Side-chain changes in a minibinder against an RNA 2',3'-cyclic phosphodiesterase

The target was an RNA 2',3'-cyclic phosphodiesterase from Desulfarculaceae, possibly just one domain of the full protein. Its binding site was made mostly of strands and loops, with many arginines among aromatic and aliphatic side chains.

Target sequence: MRLFVALELPAAVKDHARAVIDRLRGAGADVKWLDAATMHVTLKFMGEVDQALLGDVRRALAGATAGFGPLELRVGGCGVFPSPRRPNVVWLGIDGQAQRLAALAGRVDQALAQATGLPREKRPFTPHLTIGRVRQGRGSAQEALSLAVGALAELSGPAFQARAARLVQSTLTPRGAIHKPIDEYPLA

Starting binder, 65 residues: MEPDFDLDDDELEDIIERKLADGADYTRVPYYERLPDGRYLVNLKAYRSQDGFVLYTIESWEKLD

This is the structural model for those sequences.
């Protein structure tokens, strides 16, 4: 099973992200923009997990989320990574209780590794909402995209409360990934 | 000047998904591209983002003809 752990996003956040995408389409870059149904804030990408481990995964996630408390968050400005000169991903920042969000991601990562032997994430957690993937090799169009993104770096989006984490199964199809929520873990 | 390559994202994603599924933190992928002025070898460095997206960058390239 291909699995990840993510925060649920309210409709207002997804509507805002679509409006940002509409503004960025004018730059003419070749970007695979995310559909609203696939938008989320990832806490841990697990990759391919043996279905026999699903019980251990569920127990680990229940332990990592129990009593953590809801997160008060806000959609921040637009950016790219790794850099404006070489954009691969277009994202919206996640502000507010960002340090608590990073702490939750660390608890999830550690609990899953201890329960299942999944590899630890070595990179620092950077809270963000991915809205598009940039096709490489079209440098002239990428420069226009990075300028348009830079103009939105100080954009302020909606505030929202994250009250649960979700375990999601991803299935790759010829038409893209299909996301199926398997379980939900209240942060309360 | 680096040519304006038109890399096939779906083909590359499939290749990289198979290689990264073998547990590699990153992989290198040679990719052959035909442009109007000739054929190219494009050497890609590929990895998975924290979100699970397959990403790649052009590490080097060489015109073949």
């Amino acid at each position: 099973m291909r699995l990840f752990v993510a925060l649920e996003l309210p409709a207002a956040v997804k509507d805002h992200a679509r409006a940002v995408i509409d503004r960025l389409r004018g730059a003419g870059a070749d970007v695979k923009w995310l559909d609203a149904a696939t938008m989320h804030v990832t806490l841990k990408f697990m990759g391919e997990v043996d279905q026999a481990l699903l019980g251990d995964v569920r127990r680990a996630l229940a332990g990592a989320t129990a009593g953590f408390g809801p997160l008060e968050l806000r959609v921040g400005g637009c950016g790219v990574f790794p850099s404006p000169r070489r954009p691969n991903v277009v994202w919206l920042g996640i502000d507010g209780q960002a340090q608590r969000l990073a702490a939750l991601a660390g608890r999830v990562d550690q609990a899953l590794a201890q329960a299942t032997g999944l590899p630890r994430e070595k990179r620092p957690f950077t809270p963000h909402l991915t809205i598009g993937r940039v096709r490489q090799g079209r440098g002239s169009a990428q420069e226009a995209l990075s300028l348009a993104v830079g103009a939105l770096a100080e954009l302020s989006g909606p505030a929202f409360q994250a009250r649960a984490a979700r375990l999601v199964q991803s299935t790759l199809t010829p038409r893209g990934a299909i996301h199926k929520p398997i379980d939900e873990y209240p942060l309360a | 000047m680096e040519p304006d390559f038109d890399l096939d994202d779906d083909e590359l994603e499939d290749i990289i998904e198979r290689k990264l599924a073998d547990g590699a933190d990153y992989t290198r992928v040679p990719y052959y591209e035909r442009l109007p002025d000739g054929r190219y070898l494009v050497n890609l460095k590929a990895y998975r983002s924290q979100d699970g997206f397959v990403l790649y960058t052009i590490e080097s390239w060489e015109k073949l003809d």

All structures and binding outcomes described here were computed, and none was measured. Each mutant was made from, and compared with, the best design so far, called the incumbent.

1. D8W/Y56Q was a poorer predicted binder than the start. Binder D8, in a loop, had no steady target contact, while Y56 on the third strand rested against target Q136. Losing that ring may have cost packing, but the mutant could not be placed reliably on the target, and the two mutations were not separated.

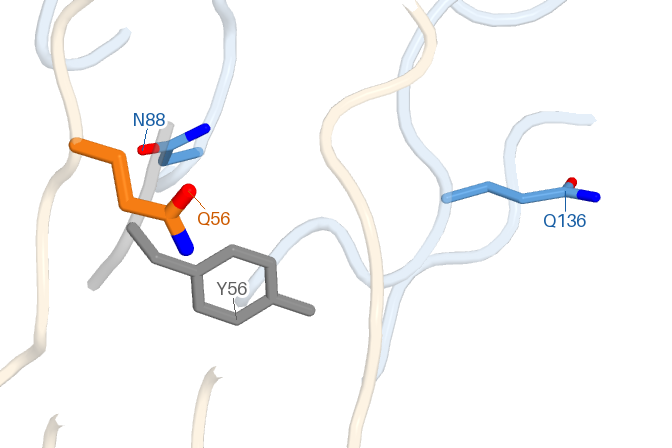
Binder Y56Q, with the old side chain in gray, the new one in orange, and target N88 and Q136 in blue. Each close-up shows one of several predicted models, with close polar atoms joined by dashes; the description keeps to bonds found in a majority of the models.

2. Q50K gave a far poorer predicted binder. From its loop, binder Q50 had packed against target E121 and R123 and hydrogen-bonded to the backbone of R123 and P124. An amide can both donate and accept hydrogen bonds, whereas lysine only donates and adds a charge, which may be why no dependable pose emerged.

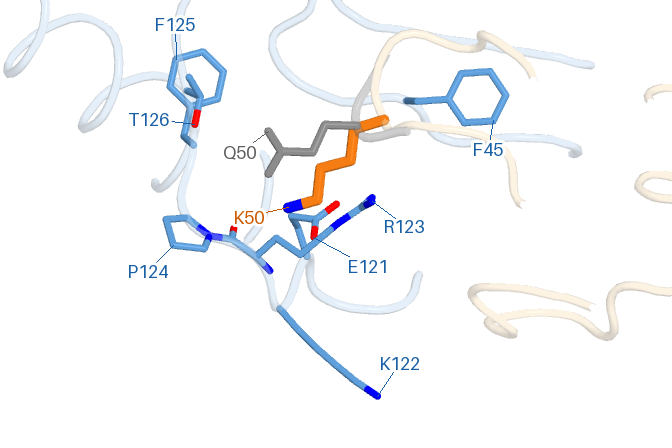
Binder Q50K laid onto the earlier design's pose, near target E121, R123 and P124.

3. Q50W was also a far poorer predicted binder, with an uncertain placement. A bulky, rigid indole probably could not reproduce the glutamine's hydrogen bonds to the target backbone, whatever packing surface it added.

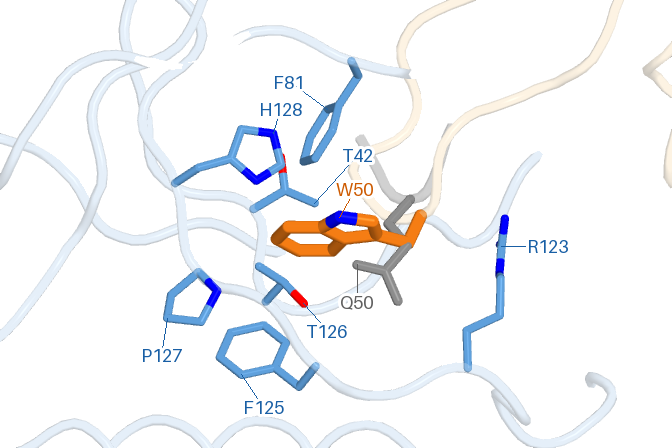
Binder Q50W with target R123, F125, T126 and H128.

4. R48K made the design a poorer predicted binder. Binder R48, on the second strand, had lain against target F45 and made a backbone hydrogen bond to target R123, despite the like charge of target R2 nearby. Lysine kept the charge, so the flat guanidinium group may have mattered for packing on the ring, though there was no trustworthy pose to confirm it.

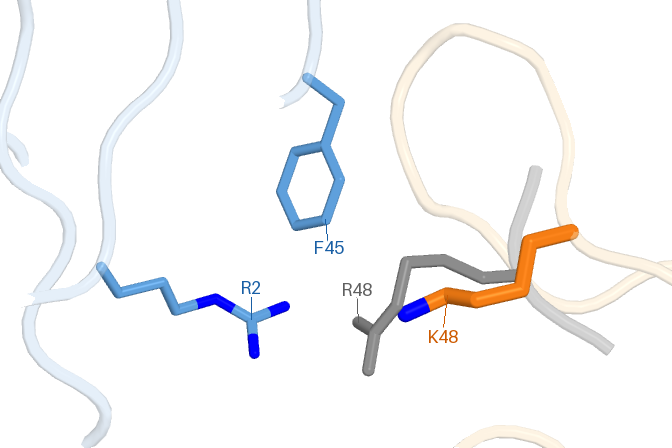
Binder R48K with target R2 and F45.

5. With Q50R, the design became a far poorer predicted binder and had no well-defined position on the target. Arginine offers plenty of hydrogen-bond donors, but it is longer than glutamine and charged. The target backbone at R123 and P124 seemed to need a partner with the amide's particular reach and geometry.

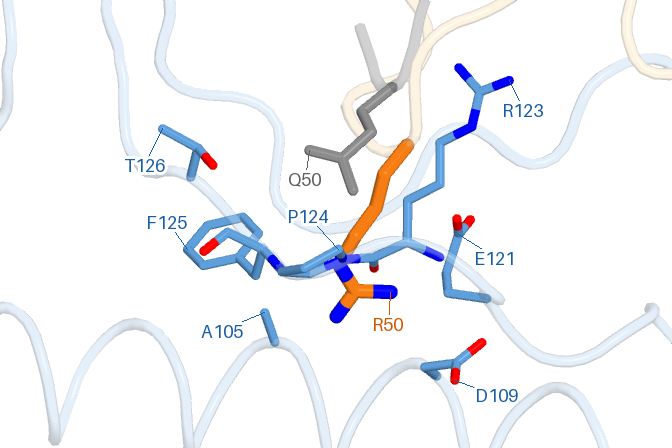
Binder Q50R with target D109, E121, R123 and P124.

6. F53Y/Y56S came out as a far poorer predicted binder. Binder F53, on the third strand, had packed against target T130 and R133, and Y56 against target Q136. The mutations added a hydroxyl to one ring and removed the other ring altogether. Either could have disturbed the packing, and the modelled complex was too uncertain to tell.

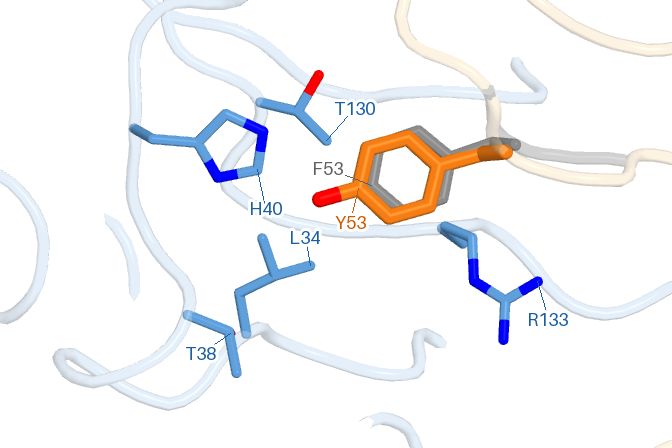
Binder F53Y with target L34, H40, T130 and R133.

7. D9N yielded a poorer predicted binder, so the start remained the incumbent. Binder D9, in the first helix, had sat against target R135. Asparagine is nearly the same size but neutral, which suggested that negative charge helped beside this basic patch, although the mutant's own contacts could not be established.

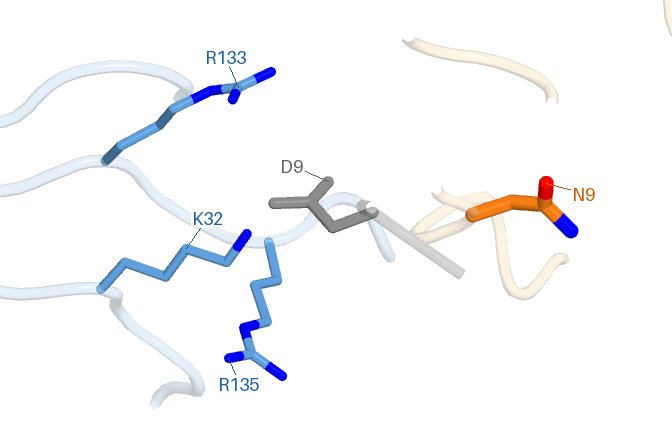
Binder D9N with target K32, R133 and R135.

8. Y47W was a better predicted binder and became the incumbent. On the binder's second strand, tyrosine's hydrogen bond to target N88 gave way to tryptophan packing against target P82. Proline rings pair well with broad aromatic faces, a plausible source of the gain. Elsewhere, binder E2 gained a salt bridge with target R86, and binder D6 and D9 gained packing against target R138 and Q136, respectively. Binder D10 lost its salt bridge with target K32, and binder Q50 its packing against target R123.

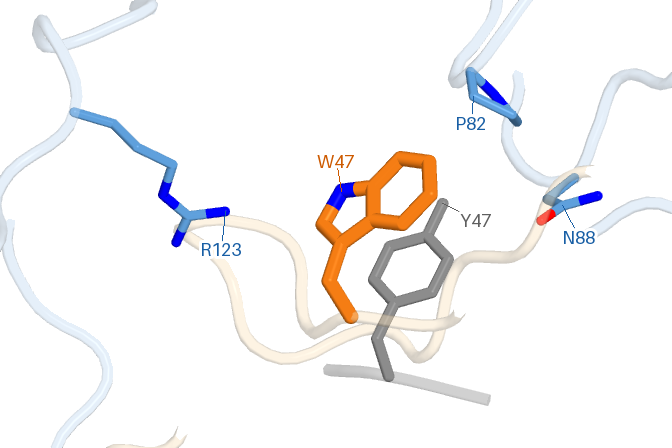
Binder Y47W with target P82, N88 and R123.

9. Q50D, made with W47 in place, was a far poorer predicted binder and lacked a reliable pose. In the incumbent, binder Q50 touched target E121 and F125 and hydrogen-bonded to the backbone of P124 and T126. Aspartate is shorter, cannot ordinarily donate a hydrogen bond, and would bring negative charge near target E121, any of which could have hurt.

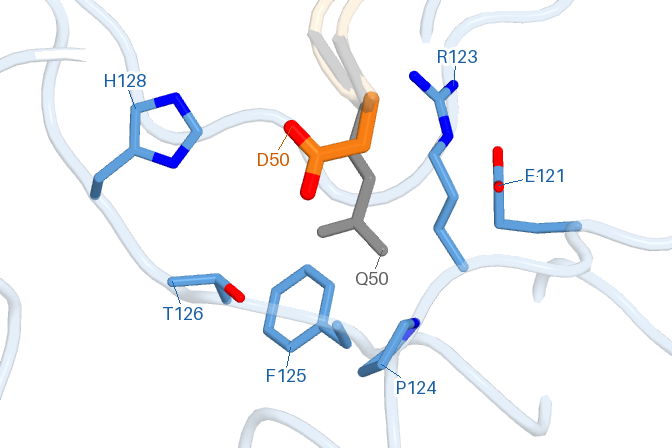
Binder Q50D with target E121, P124, F125 and T126.

10. D6I/D22N produced a better predicted binder, and both loop mutations were carried forward. Binder D6 had packed against target R138 and hydrogen-bonded to its backbone, whereas I6 made a main-chain hydrogen bond to the backbone of target G137. Binder D22 had grazed target E48, and N22 had no consistent contact. Isoleucine may have favored an extended backbone, or asparagine may have eased repulsion from E48, but neither mutation was tested alone.

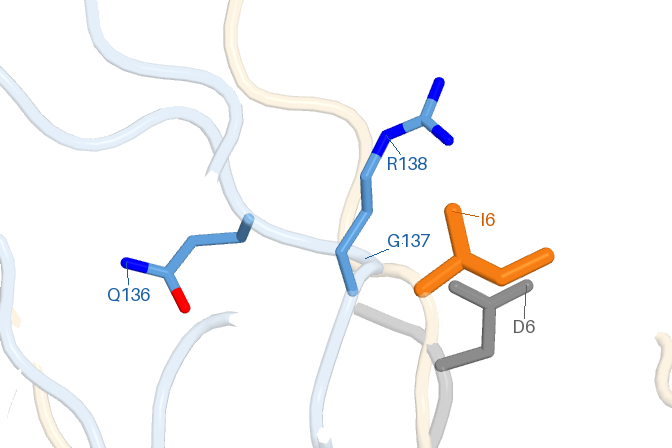
Binder D6I with target Q136, G137 and R138.

11. Q50K, repeated on the new incumbent, was again a far poorer predicted binder. The binder's glutamine had still been packing against target E121 and bonding to the backbone of P124 and T126, and the lysine mutant found no convincing placement. The gains elsewhere had apparently not reduced the dependence on this amide.

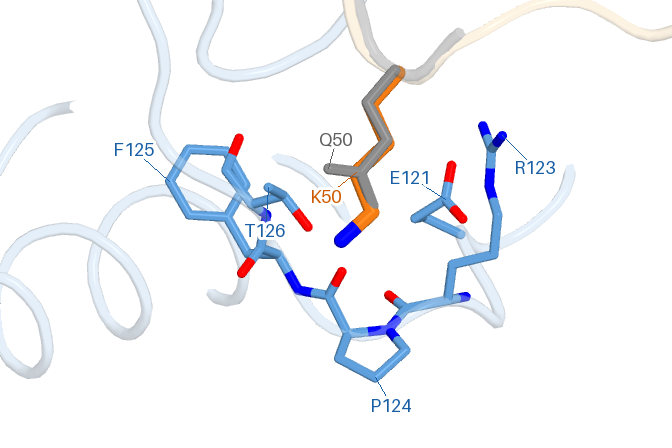
Binder Q50K laid onto the earlier design's pose, near target E121, P124 and T126.

12. S49D resulted in a far poorer predicted binder. Binder S49, on the second strand, had only brushed target R123, and the aspartate made marginal contact with target V89 and R123 without forming a salt bridge. Binder D51 traded packing against target T42 for a hydrogen bond to it, while binder F53 and L55 lost their packing against target V89 and F81, respectively. A poorly compensated charge may have unsettled this hydrophobic patch.

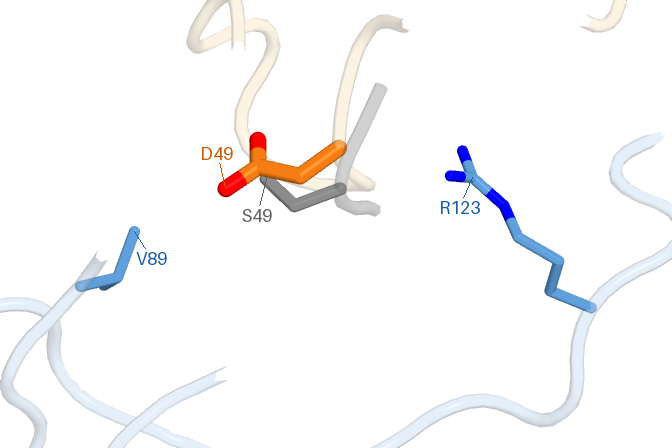
Binder S49D with target V89 and R123.

13. The reversion W47Y was a far poorer predicted binder than the incumbent. Where the binder's tryptophan had packed against target P82, tyrosine only skimmed P82 and R123. This supported the idea that the larger ring was needed to cover the proline.

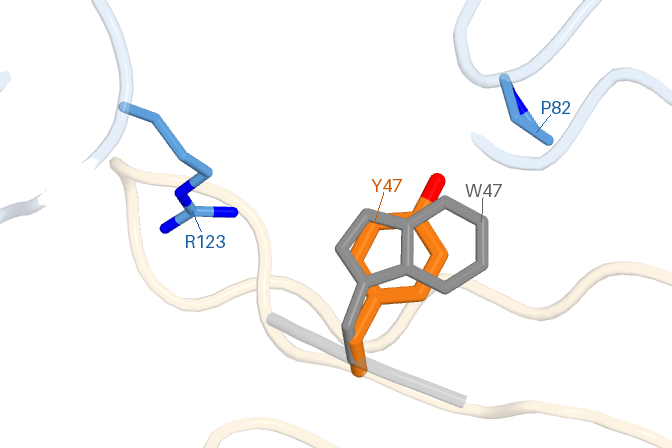
Binder W47Y with target P82 and R123.

14. E13K/L55H left a far poorer predicted binder whose pose was unresolved. Binder E13, in the first helix, had formed a salt bridge with target R133, and binder L55, on the third strand, had nestled among target F81, N88 and V89. Reversing a charge beside arginine and putting a polar ring on a largely hydrophobic surface were both plausible causes, and their effects could not be told apart.

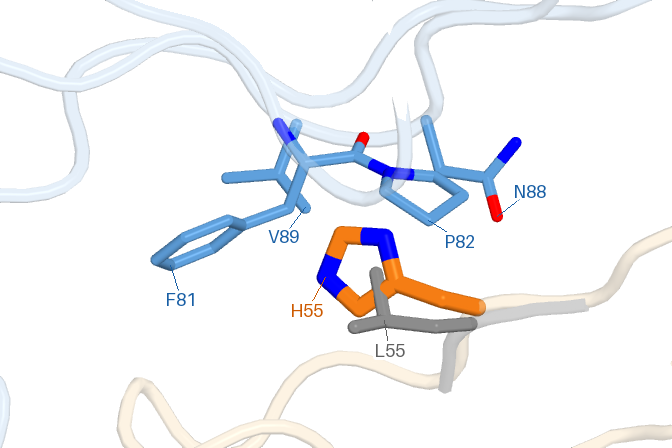
Binder L55H laid onto the earlier design's pose, near target F81, N88 and V89.

15. D25F was about as good a predicted binder as the incumbent and was not kept. Binder D25, in a loop, had made a salt bridge with target K122, and phenylalanine found no lasting contact in its place. Binder Q50 gained a hydrogen bond to the backbone of target R123. Either the salt bridge contributed little, or the new bond offset its loss.

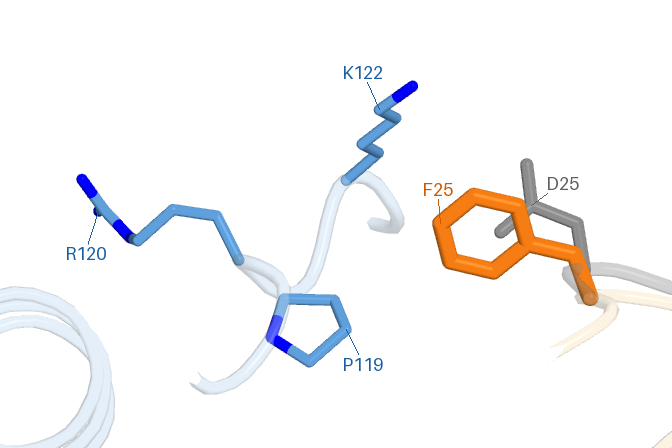
Binder D25F with target P119, R120 and K122.

16. Y56H gave a better predicted binder and became the incumbent. The binder's histidine kept tyrosine's backbone hydrogen bond to target N88 and its packing against target Q136, and added a side-chain hydrogen bond to N88. A compact ring that could both pack and bond probably suited this polar spot. Binder D4 and L7 gained packing against target G137 and Q136, respectively, and binder F5 paired its backbone with that of G137. Meanwhile, binder D9 lost its packing against target R135 and Q136, and binder E13 its salt bridge with target R133.

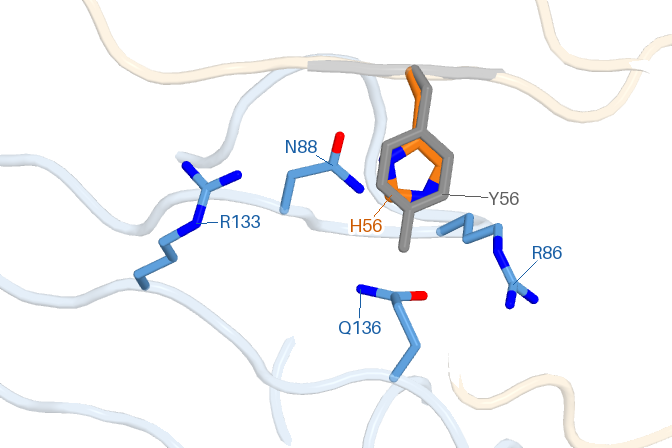
Binder Y56H with target R86, N88, R133 and Q136.

17. V54D was a far poorer predicted binder, with no credible pose. Binder V54 had made only glancing contact with target N88, so the contacts did not explain the loss. Valine favors strands and aspartate does not, so the mutation may have destabilized the strand carrying binder F53, L55 and H56.

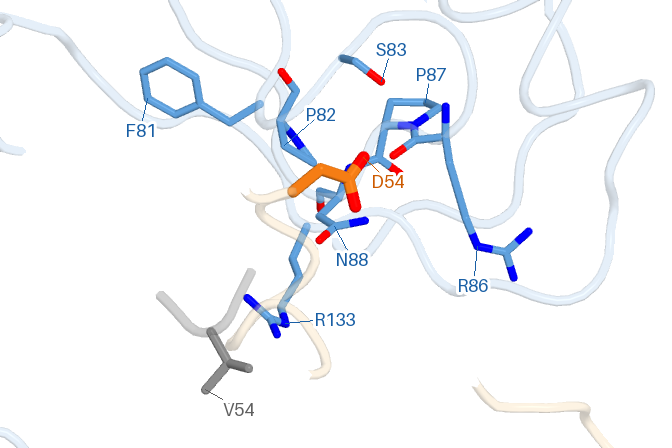
Binder V54D laid onto the earlier design's pose, near target F81, P82, R86 and N88.

The best design overall carried D6I/D22N/Y47W/Y56H. It was a far better predicted binder than the start, and its interface was modelled with confidence.

Final binder: MEPDFILDDDELEDIIERKLANGADYTRVPYYERLPDGRYLVNLKAWRSQDGFVLHTIESWEKLD

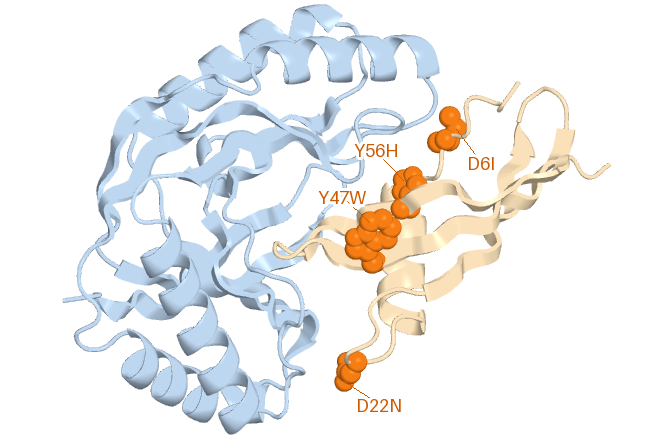
The whole final complex, with the target in pale blue, the binder in pale orange, and side chains that differ from the start as orange spheres.

The predictions favored an interface built on the binder's second and third strands and the loop between them. The clearest preferences were tryptophan at binder position 47 against target P82, arginine over lysine at 48 against target F45, glutamine at 50 for the target backbone at R123, P124 and T126, and histidine at 56 for target N88 and Q136. Binder F53 and L55 supplied hydrophobic packing around target V89, though each was only changed alongside another mutation. Binder D51 hydrogen-bonded to target H128 and T130 and was never varied.

Around that core, the models paired the binder's N-terminal backbone with target G137 and placed binder E2, D9 and E13 against target R86, K32 and R2, respectively. Of these acids, only D9 was supported by a single mutation, and the salt bridge from binder D25 appeared dispensable. The predictions disfavored charged or bulky replacements for binder Q50, the smaller tyrosine ring at 47, and aspartate at 49 or 54, even against such an arginine-rich site.